Engineer: The target is a GYD domain-containing protein from Betaproteobacteria: MMVHFDFYPKDRARIGVLEHRLESAIKRAGVGELGETEYHIDGNDGYLYMYGSDPDRMYVAVSPILKSSKLMNGAEVTKHYGSRTETTVIHQDGIR

The starting minibinder is: SLIERFIVPKEDMEELLDQAEDRLARRYSPFVERVEQQQQQQGGGGEERERRRRALRRRLGDRYEEVYRRFLREAGEEYIERVLRQQ

Predicted starting complex, target first:
């Protein structure tokens, strides 16, 4: 699963906190592993990867964390089902 | 532009962000830079960097983000140049 998100230099600490929360949730649910994070070098956006055999179980485990994050508002989540993909947009839960 | 399409791993991006912050600190806060140099030798980097960041944000206000982005662009251009030369 890949998350494409907007990024600003002021948000670098928020990414670290989010990564720790995601890793904990993935481990608790037993759905896979937290992967790499990589960025466009201009620092405007990045990609966060999560690896597991069931993209739907992965999404269920992590979507509450993504939706609670200001940083992930408007982020694009891509689920991989082998040769097929589905992309959805994260909308923040009641926090603007 | 070529910069916008260049993708870097997290570790390299964190290094570029640190370089941009260090340049900003040297330009706008000589006192903070002096304290950082002493503490860097003693290994207390994370908390000192956050204090420096807060101090610089207070000093520069809205200009902090603008200046930070300029230095990040400079560090990124140097990074791309190094990568292309290694071939």
């Amino acid at each position: 699963m890949m998350v494409h998100f907007d990024f600003y230099p002021k948000d670098r600490a928020r990414i670290g906190v989010l990564e720790h929360r995601l890793e904990s949730a993935i481990k608790r649910a037993g759905v896979g592993e937290l992967g790499e994070t990589e960025y466009h070098i201009d620092g405007n956006d990045g990609y966060l990867y999560m690896y597991g055999s069931d993209p739907d179980r992965m999404y269920v485990a992590v979507s509450p964390i993504l939706k609670s994050s200001k940083l992930m508002n408007g982020a694009e989540v891509t689920k991989h089902y082998g040769s097929r993909t589905e992309t959805t947009v994260i909308h923040q839960d009641g926090i603007r | 532009s070529l910069i916008e399409r260049f993708i870097v791993p997290k570790e390299d991006m964190e290094e570029l962000l640190d370089q941009a912050e260090d340049r900003l600190a040297r330009r706008y806060s000589p006192f903070v830079e002096r304290v950082e140099q002493q503490q860097q030798q003693q290994g207390g980097g994370g908390e000192e960097r956050e204090r420096r960041r807060r101090a610089l944000r207070r000093r520069l206000g809205d200009r902090y983000e603008e200046v930070y982005r300029r230095f990040l662009r400079e560090a990124g251009e140097e990074y791309i140049e190094r990568v292309l030369r290694q071939q």

Where do they meet?

Analyst: The binder's short strand pairs with the target's strand at Tyr39. Its first and fourth helices help cover the target's Ile41 and reach the loop around Pro9, while charged side chains meet the target's helical Arg12 and Glu19. All structures and binding effects here are computed predictions, not measurements.

Engineer: How does I3L/G46E change binding?

Analyst: It boosts predicted binding, and this mutant becomes the parent sequence. In the binder's opening loop, Ile3 only grazes the target's Ile41, whereas Leu3 rests against it. Position 46 makes no lasting target contact either way, though glutamate suits its helix better than glycine. The binder's Glu21 also gains a salt bridge to the target's Arg12. Either substitution could be responsible.

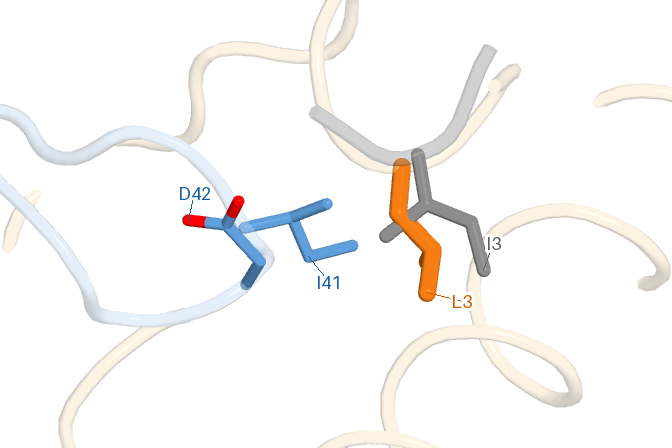
I3L beside the target's Ile41 and Asp42, with the old side chain gray, the new one orange and target residues blue. Only one of the repeated predictions is pictured each time, with dashes for its possible hydrogen bonds; the discussion ignores those that don't recur across predictions.

Engineer: Does R53K improve affinity?

Analyst: No, predicted affinity drops, so Arg53 stays. This third-helix arginine lies near the target's Arg12, and lysine loses that proximity. Separating like charges ought to help, so the result is not obvious. The binder's Glu65 also leaves the target's Pro9, which may matter more.

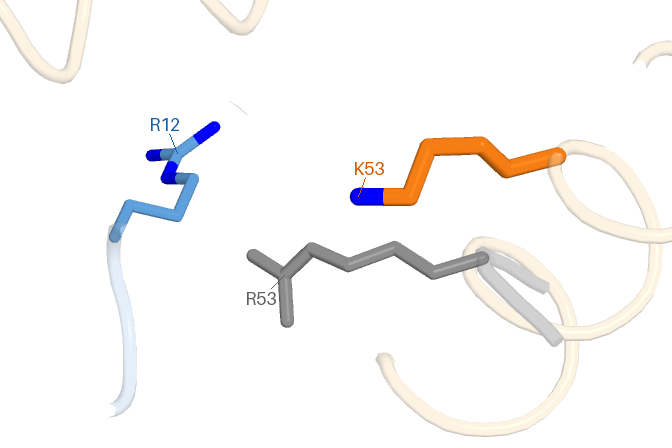
R53K with the target's Arg12.

Engineer: Does V8F tend to improve or spoil binding?

Analyst: It spoils predicted binding badly, and Val8 stays. This strand residue hydrogen-bonds backbone to backbone with the target's Tyr39 and lies against Ile41. The mutant has no reliable modelled placement. Valine favors strands, and a large ring probably crowds the pairing.

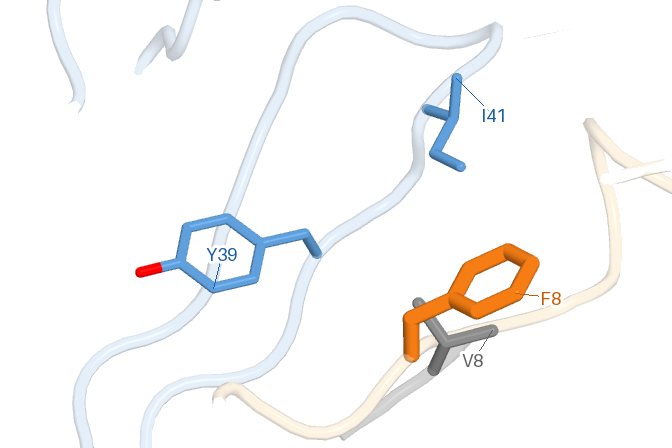
V8F with the target's Tyr39 and Ile41.

Engineer: What does Y79M do to binding?

Analyst: It leaves predicted binding about as is, and is not carried forward. Tyr79, in the binder's fourth helix, leans on the target's Ile41. Methionine hardly reaches it, while the binder's Met13 picks up the target's Gly43. The ring seems dispensable when another nonpolar side chain replaces it.

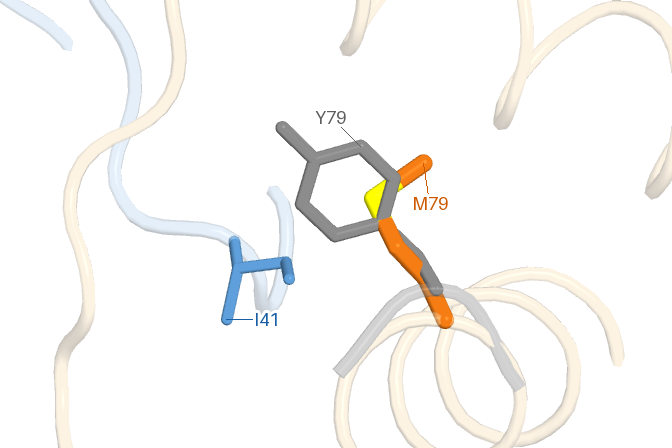
Y79M with the target's Ile41.

Engineer: Is affinity higher with E21M?

Analyst: No, computed affinity drops sharply, so Glu21 stays. Neutral methionine cannot keep this first-helix salt bridge to the target's Arg12. The binder's Glu14 also loses a hydrogen bond to Arg12, and its Glu65 leaves the target's Pro9, although Leu17 gains that proline. The acid likely helps anchor this whole region.

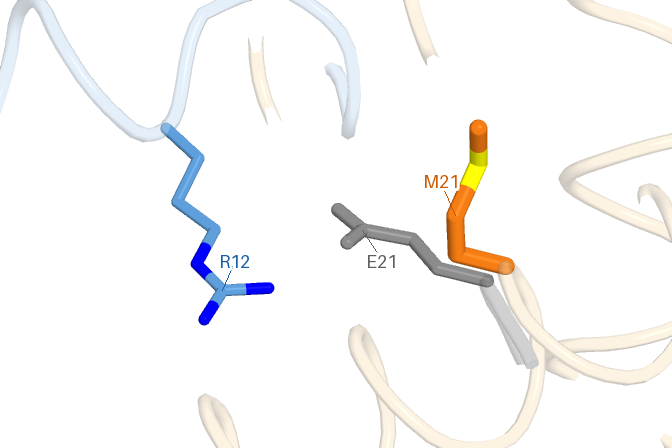
E21M with the target's Arg12.

Engineer: Does L72F/Y79K help or harm binding?

Analyst: It does great harm in the prediction, and both are discarded. In the binder's fourth helix, Leu72 skims the target's Ile41, Asp42 and Gly43, and Tyr79 covers Ile41. No dependable complex emerges for the mutant. Added bulk at 72 or a charge beside the nonpolar isoleucine could each explain that.

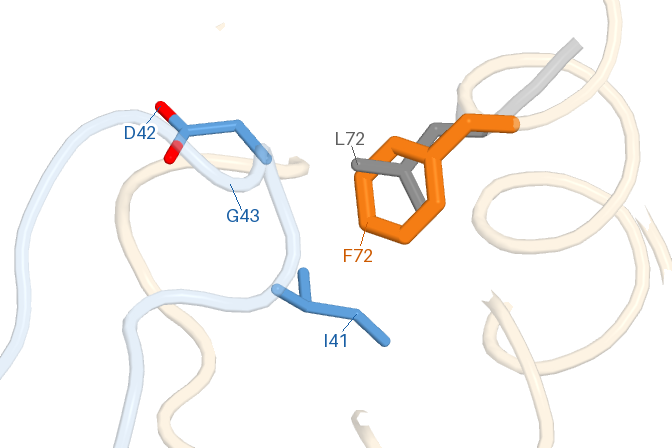
L72F with the target's Ile41, Asp42 and Gly43.

Engineer: How does F6T/Y68A affect binding?

Analyst: It boosts predicted binding, giving a new parent sequence. The binder's loop residue Thr6 keeps phenylalanine's backbone hydrogen bond and packing with the target's Ile41. Ala68, in the fourth helix, still touches the target's Pro9. The binder's Leu17 now reaches Pro9 too, and its Glu65 hydrogen-bonds to the backbone of the target's Lys10. Less bulk may allow a closer fit, but this pair cannot show which substitution matters.

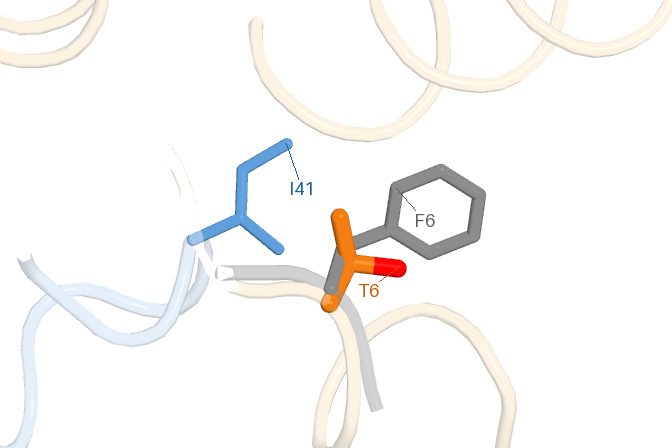
F6T with the target's Ile41.

Engineer: Does V8L/M13Y raise affinity?

Analyst: No, predicted affinity falls steeply, and neither is kept. The binder's Val8 and first-helix Met13 both sit against the target's Ile41 and engage Tyr39, whereas the mutant cannot be placed with confidence. Both replacements are larger, so crowding is plausible, as with V8F, though either could be the cause.

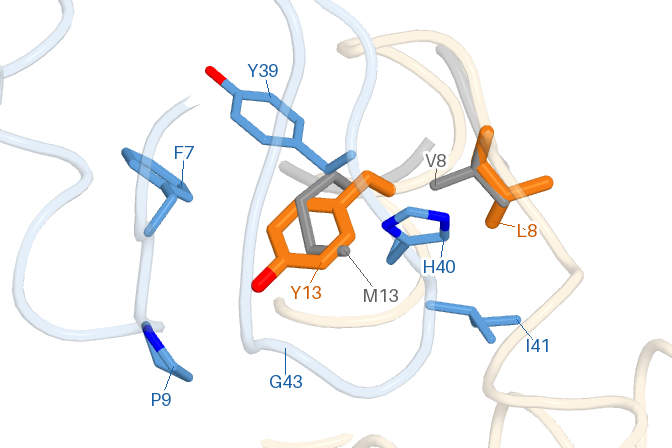
V8L/M13Y with target residues including Phe7, Pro9, Tyr39 and Ile41.

Engineer: Does E4A/E11S improve or spoil binding?

Analyst: It seems to do neither in the prediction, so the parent sequence stands. The binder's loop residue Glu4 brushes the target's His40 and Asp42, and Ala4 makes a backbone hydrogen bond to His40. In the first helix, Glu11 has no lasting partner and Ser11 just grazes the target's Glu36. Both positions look peripheral.

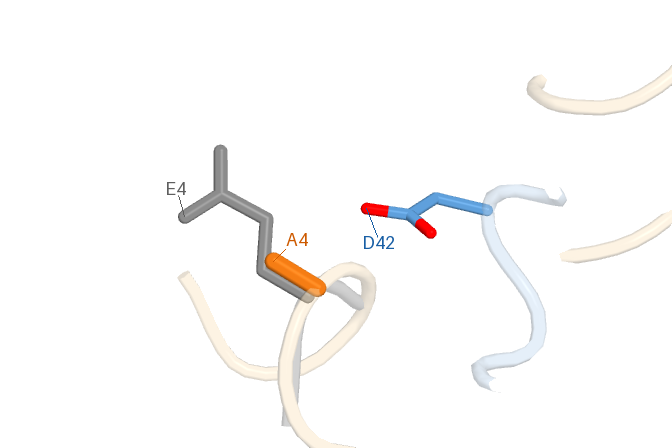
E4A with the target's Asp42.

Engineer: What happens to binding with M13K?

Analyst: Predicted binding erodes severely, so the binder keeps Met13. Methionine fits against the target's Tyr39 and Ile41, while the lysine mutant yields no trustworthy arrangement. The two side chains are similar in length, so the likely cost is burying a charge on a nonpolar surface.

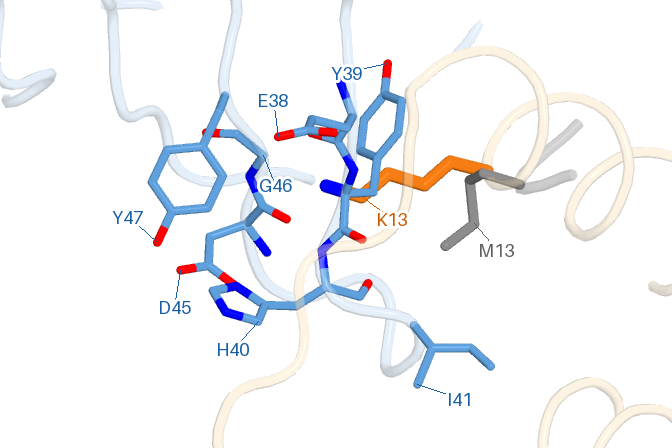
M13K, laid onto the parent sequence's pose, with target residues including Tyr39, His40, Ile41 and Tyr47.

Engineer: Does affinity improve with E14D?

Analyst: No, modelled affinity drops, and Glu14 is retained. Either acid at this first-helix position makes a backbone hydrogen bond and a salt bridge with the target's Arg12, so the contacts do not explain it. Aspartate's shorter reach or weaker helix preference might.

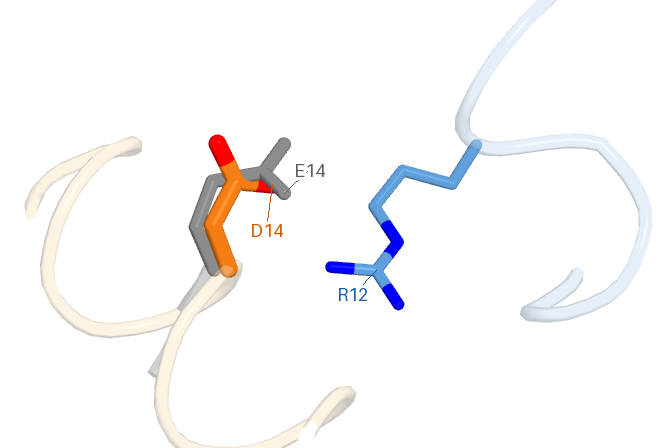
E14D with the target's Arg12.

Engineer: Does E65D tend to help or hurt binding?

Analyst: It tends to improve predicted binding, and this mutant becomes the parent sequence. Like glutamate, the fourth-helix Asp65 lies against the target's Tyr8, Pro9 and Lys10 and hydrogen-bonds to the Lys10 backbone. It also adds a salt bridge to that lysine, probably because the shorter side chain positions its charge better. The binder's Tyr64 gains contact with Pro9 as Leu17 loses it.

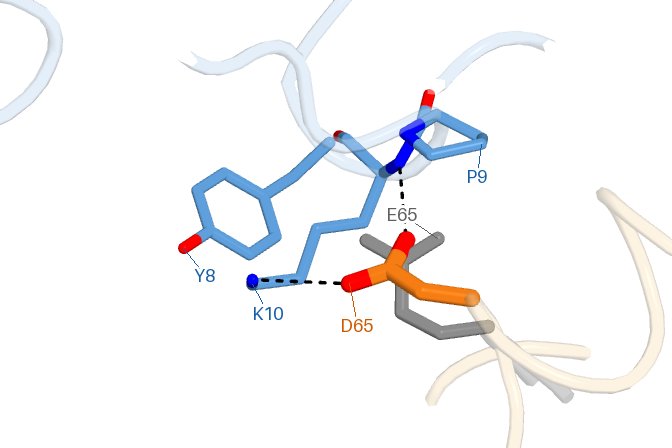
E65D with the target's Tyr8, Pro9 and Lys10.

Engineer: How does E4A/A68Y change binding?

Analyst: It erodes predicted binding greatly and is set aside. The binder's position 4 still only brushes the target's His40 and Asp42, and position 68 still meets Pro9. However, the binder's Glu21 no longer lies against the target's Arg12, nor its Asp65 against Tyr8. Tyrosine is the likelier cause, since E4A/E11S makes little difference.

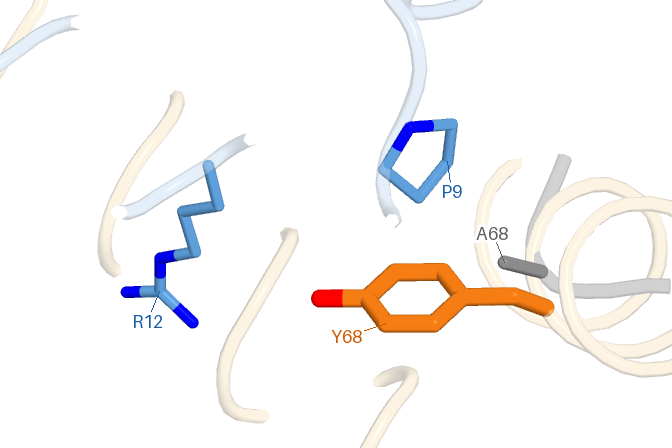
A68Y with the target's Pro9 and Arg12.

Engineer: Does A68Y alone improve affinity?

Analyst: No, predicted affinity again drops sharply, so Ala68 stays. The same packing by the binder's Glu21 and Asp65 disappears, and its Tyr64 leaves the target's Pro9. Tyrosine is therefore enough to cause the loss, perhaps by wedging the helix away from the target's loop. That suggests Y68A contributes to the gain from F6T/Y68A.

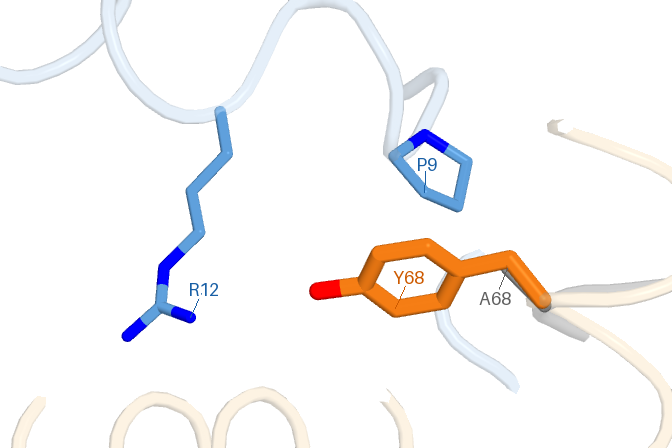
A68Y alone, with the target's Pro9 and Arg12.

Engineer: Does L16F/R69Y improve or spoil binding?

Analyst: It spoils computed binding heavily, and neither carries forward. The binder's first-helix position 16 touches the target's Ile41 either way. Its fourth-helix Arg69 hydrogen-bonds to the target's Asn44 and the backbones of Phe7 and Gly43, but tyrosine keeps only the Phe7 bond. The binder's Glu21, Arg57 and Ile80 lose packing as well. Arginine's ability to bridge both loops probably matters, though bulk at 16 may share the blame.

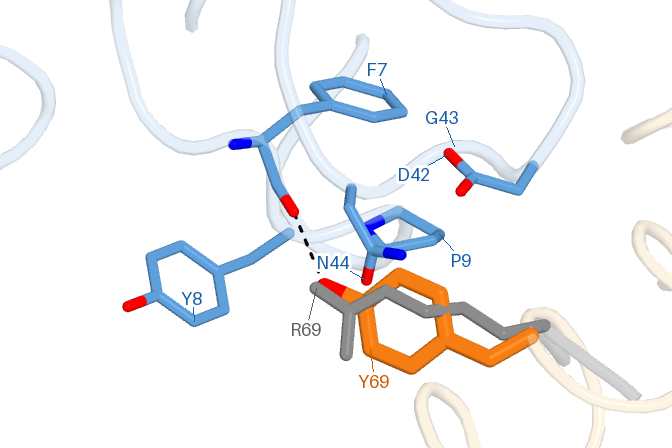
R69Y with target residues including Phe7, Pro9, Gly43 and Asn44.

Engineer: What is the effect of R5K/G44E on binding?

Analyst: Predicted binding stays much as it is, and so does the parent sequence. Both positions are in binder loops. Either base at 5 scarcely reaches the target's His40, and 44 has no lasting partner. The binder's Ile80 slips off the target's Ile41 without evident cost.

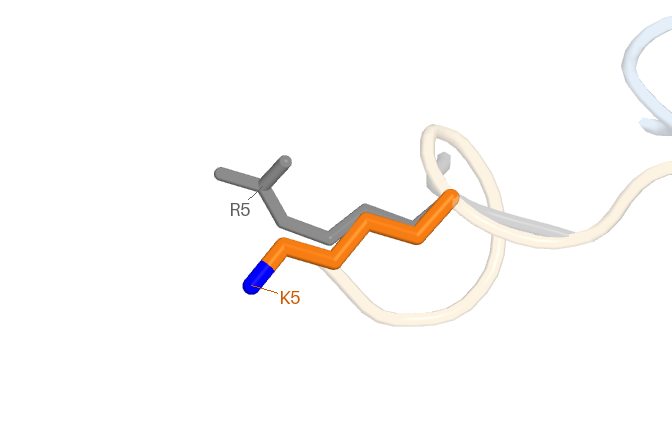
R5K, with no target residue close enough to be drawn.

Engineer: Does E4A/Y64F give better affinity?

Analyst: No, predicted affinity drops, and neither is adopted. The binder's position 4 remains marginal, and the fourth-helix Phe64 meets the target's Pro9 and Lys10 as tyrosine does. Elsewhere, the binder's Leu17 reaches Pro9 and its Asp62 pairs with that lysine. But its Arg57 approaches the target's like-charged Arg12, and Glu21 and Ile80 lose packing. The missing hydroxyl may shift the fit, although it is not tested alone.

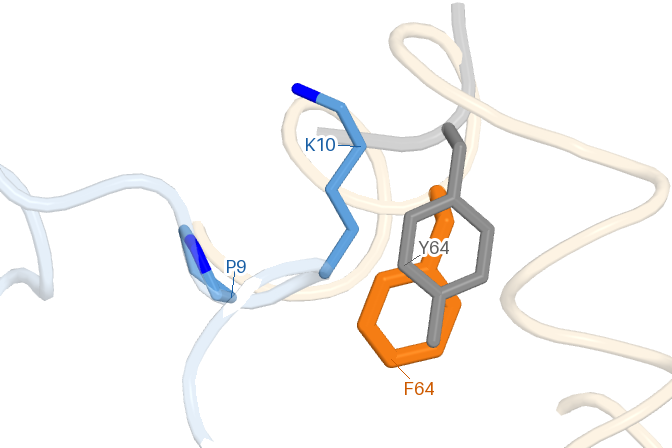
Y64F with the target's Pro9 and Lys10.

Engineer: Which design is best overall?

Analyst: The one carrying I3L/F6T/G46E/E65D/Y68A, which has a confidently modelled interface and is predicted to bind far better than the start: SLLERTIVPKEDMEELLDQAEDRLARRYSPFVERVEQQQQQQGGGEEERERRRRALRRRLGDRYDEVARRFLREAGEEYIERVLRQQ

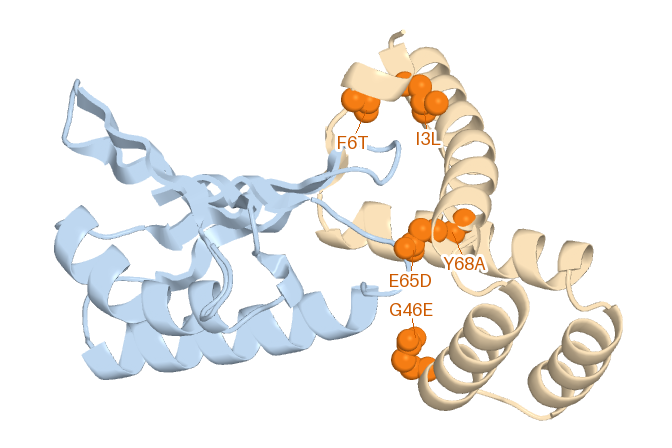
The final complex, with the target pale blue, the binder pale orange and side chains that differ from the start as orange spheres.

Engineer: What does this target want from a binder?

Analyst: The predictions favor backbone pairing of binder positions 6, 8 and 10 with the target's Ile41, Tyr39 and Thr37, with the binder's Lys10 also bridging to the target's Glu19. Around the target's Ile41 and Tyr39, they favor nonpolar side chains: compact valine at 8 and methionine at 13, supported by Leu3, Leu16 and tyrosine or methionine at 79.

The target's Arg12 is best met by the binder's acids Glu14, Asp18 and Glu21. At the target's Pro9 loop, the predictions favor aspartate at 65 for the target's Lys10, small alanine at 68, and arginine at 69 reaching across to Asn44. The binder's Arg53 and Tyr64 are best left alone, while 4, 5, 11 and 44 appear tolerant. They disfavor large rings at 8 or 68, a positive charge at 13, shortening Glu14 and removing the acid at 21.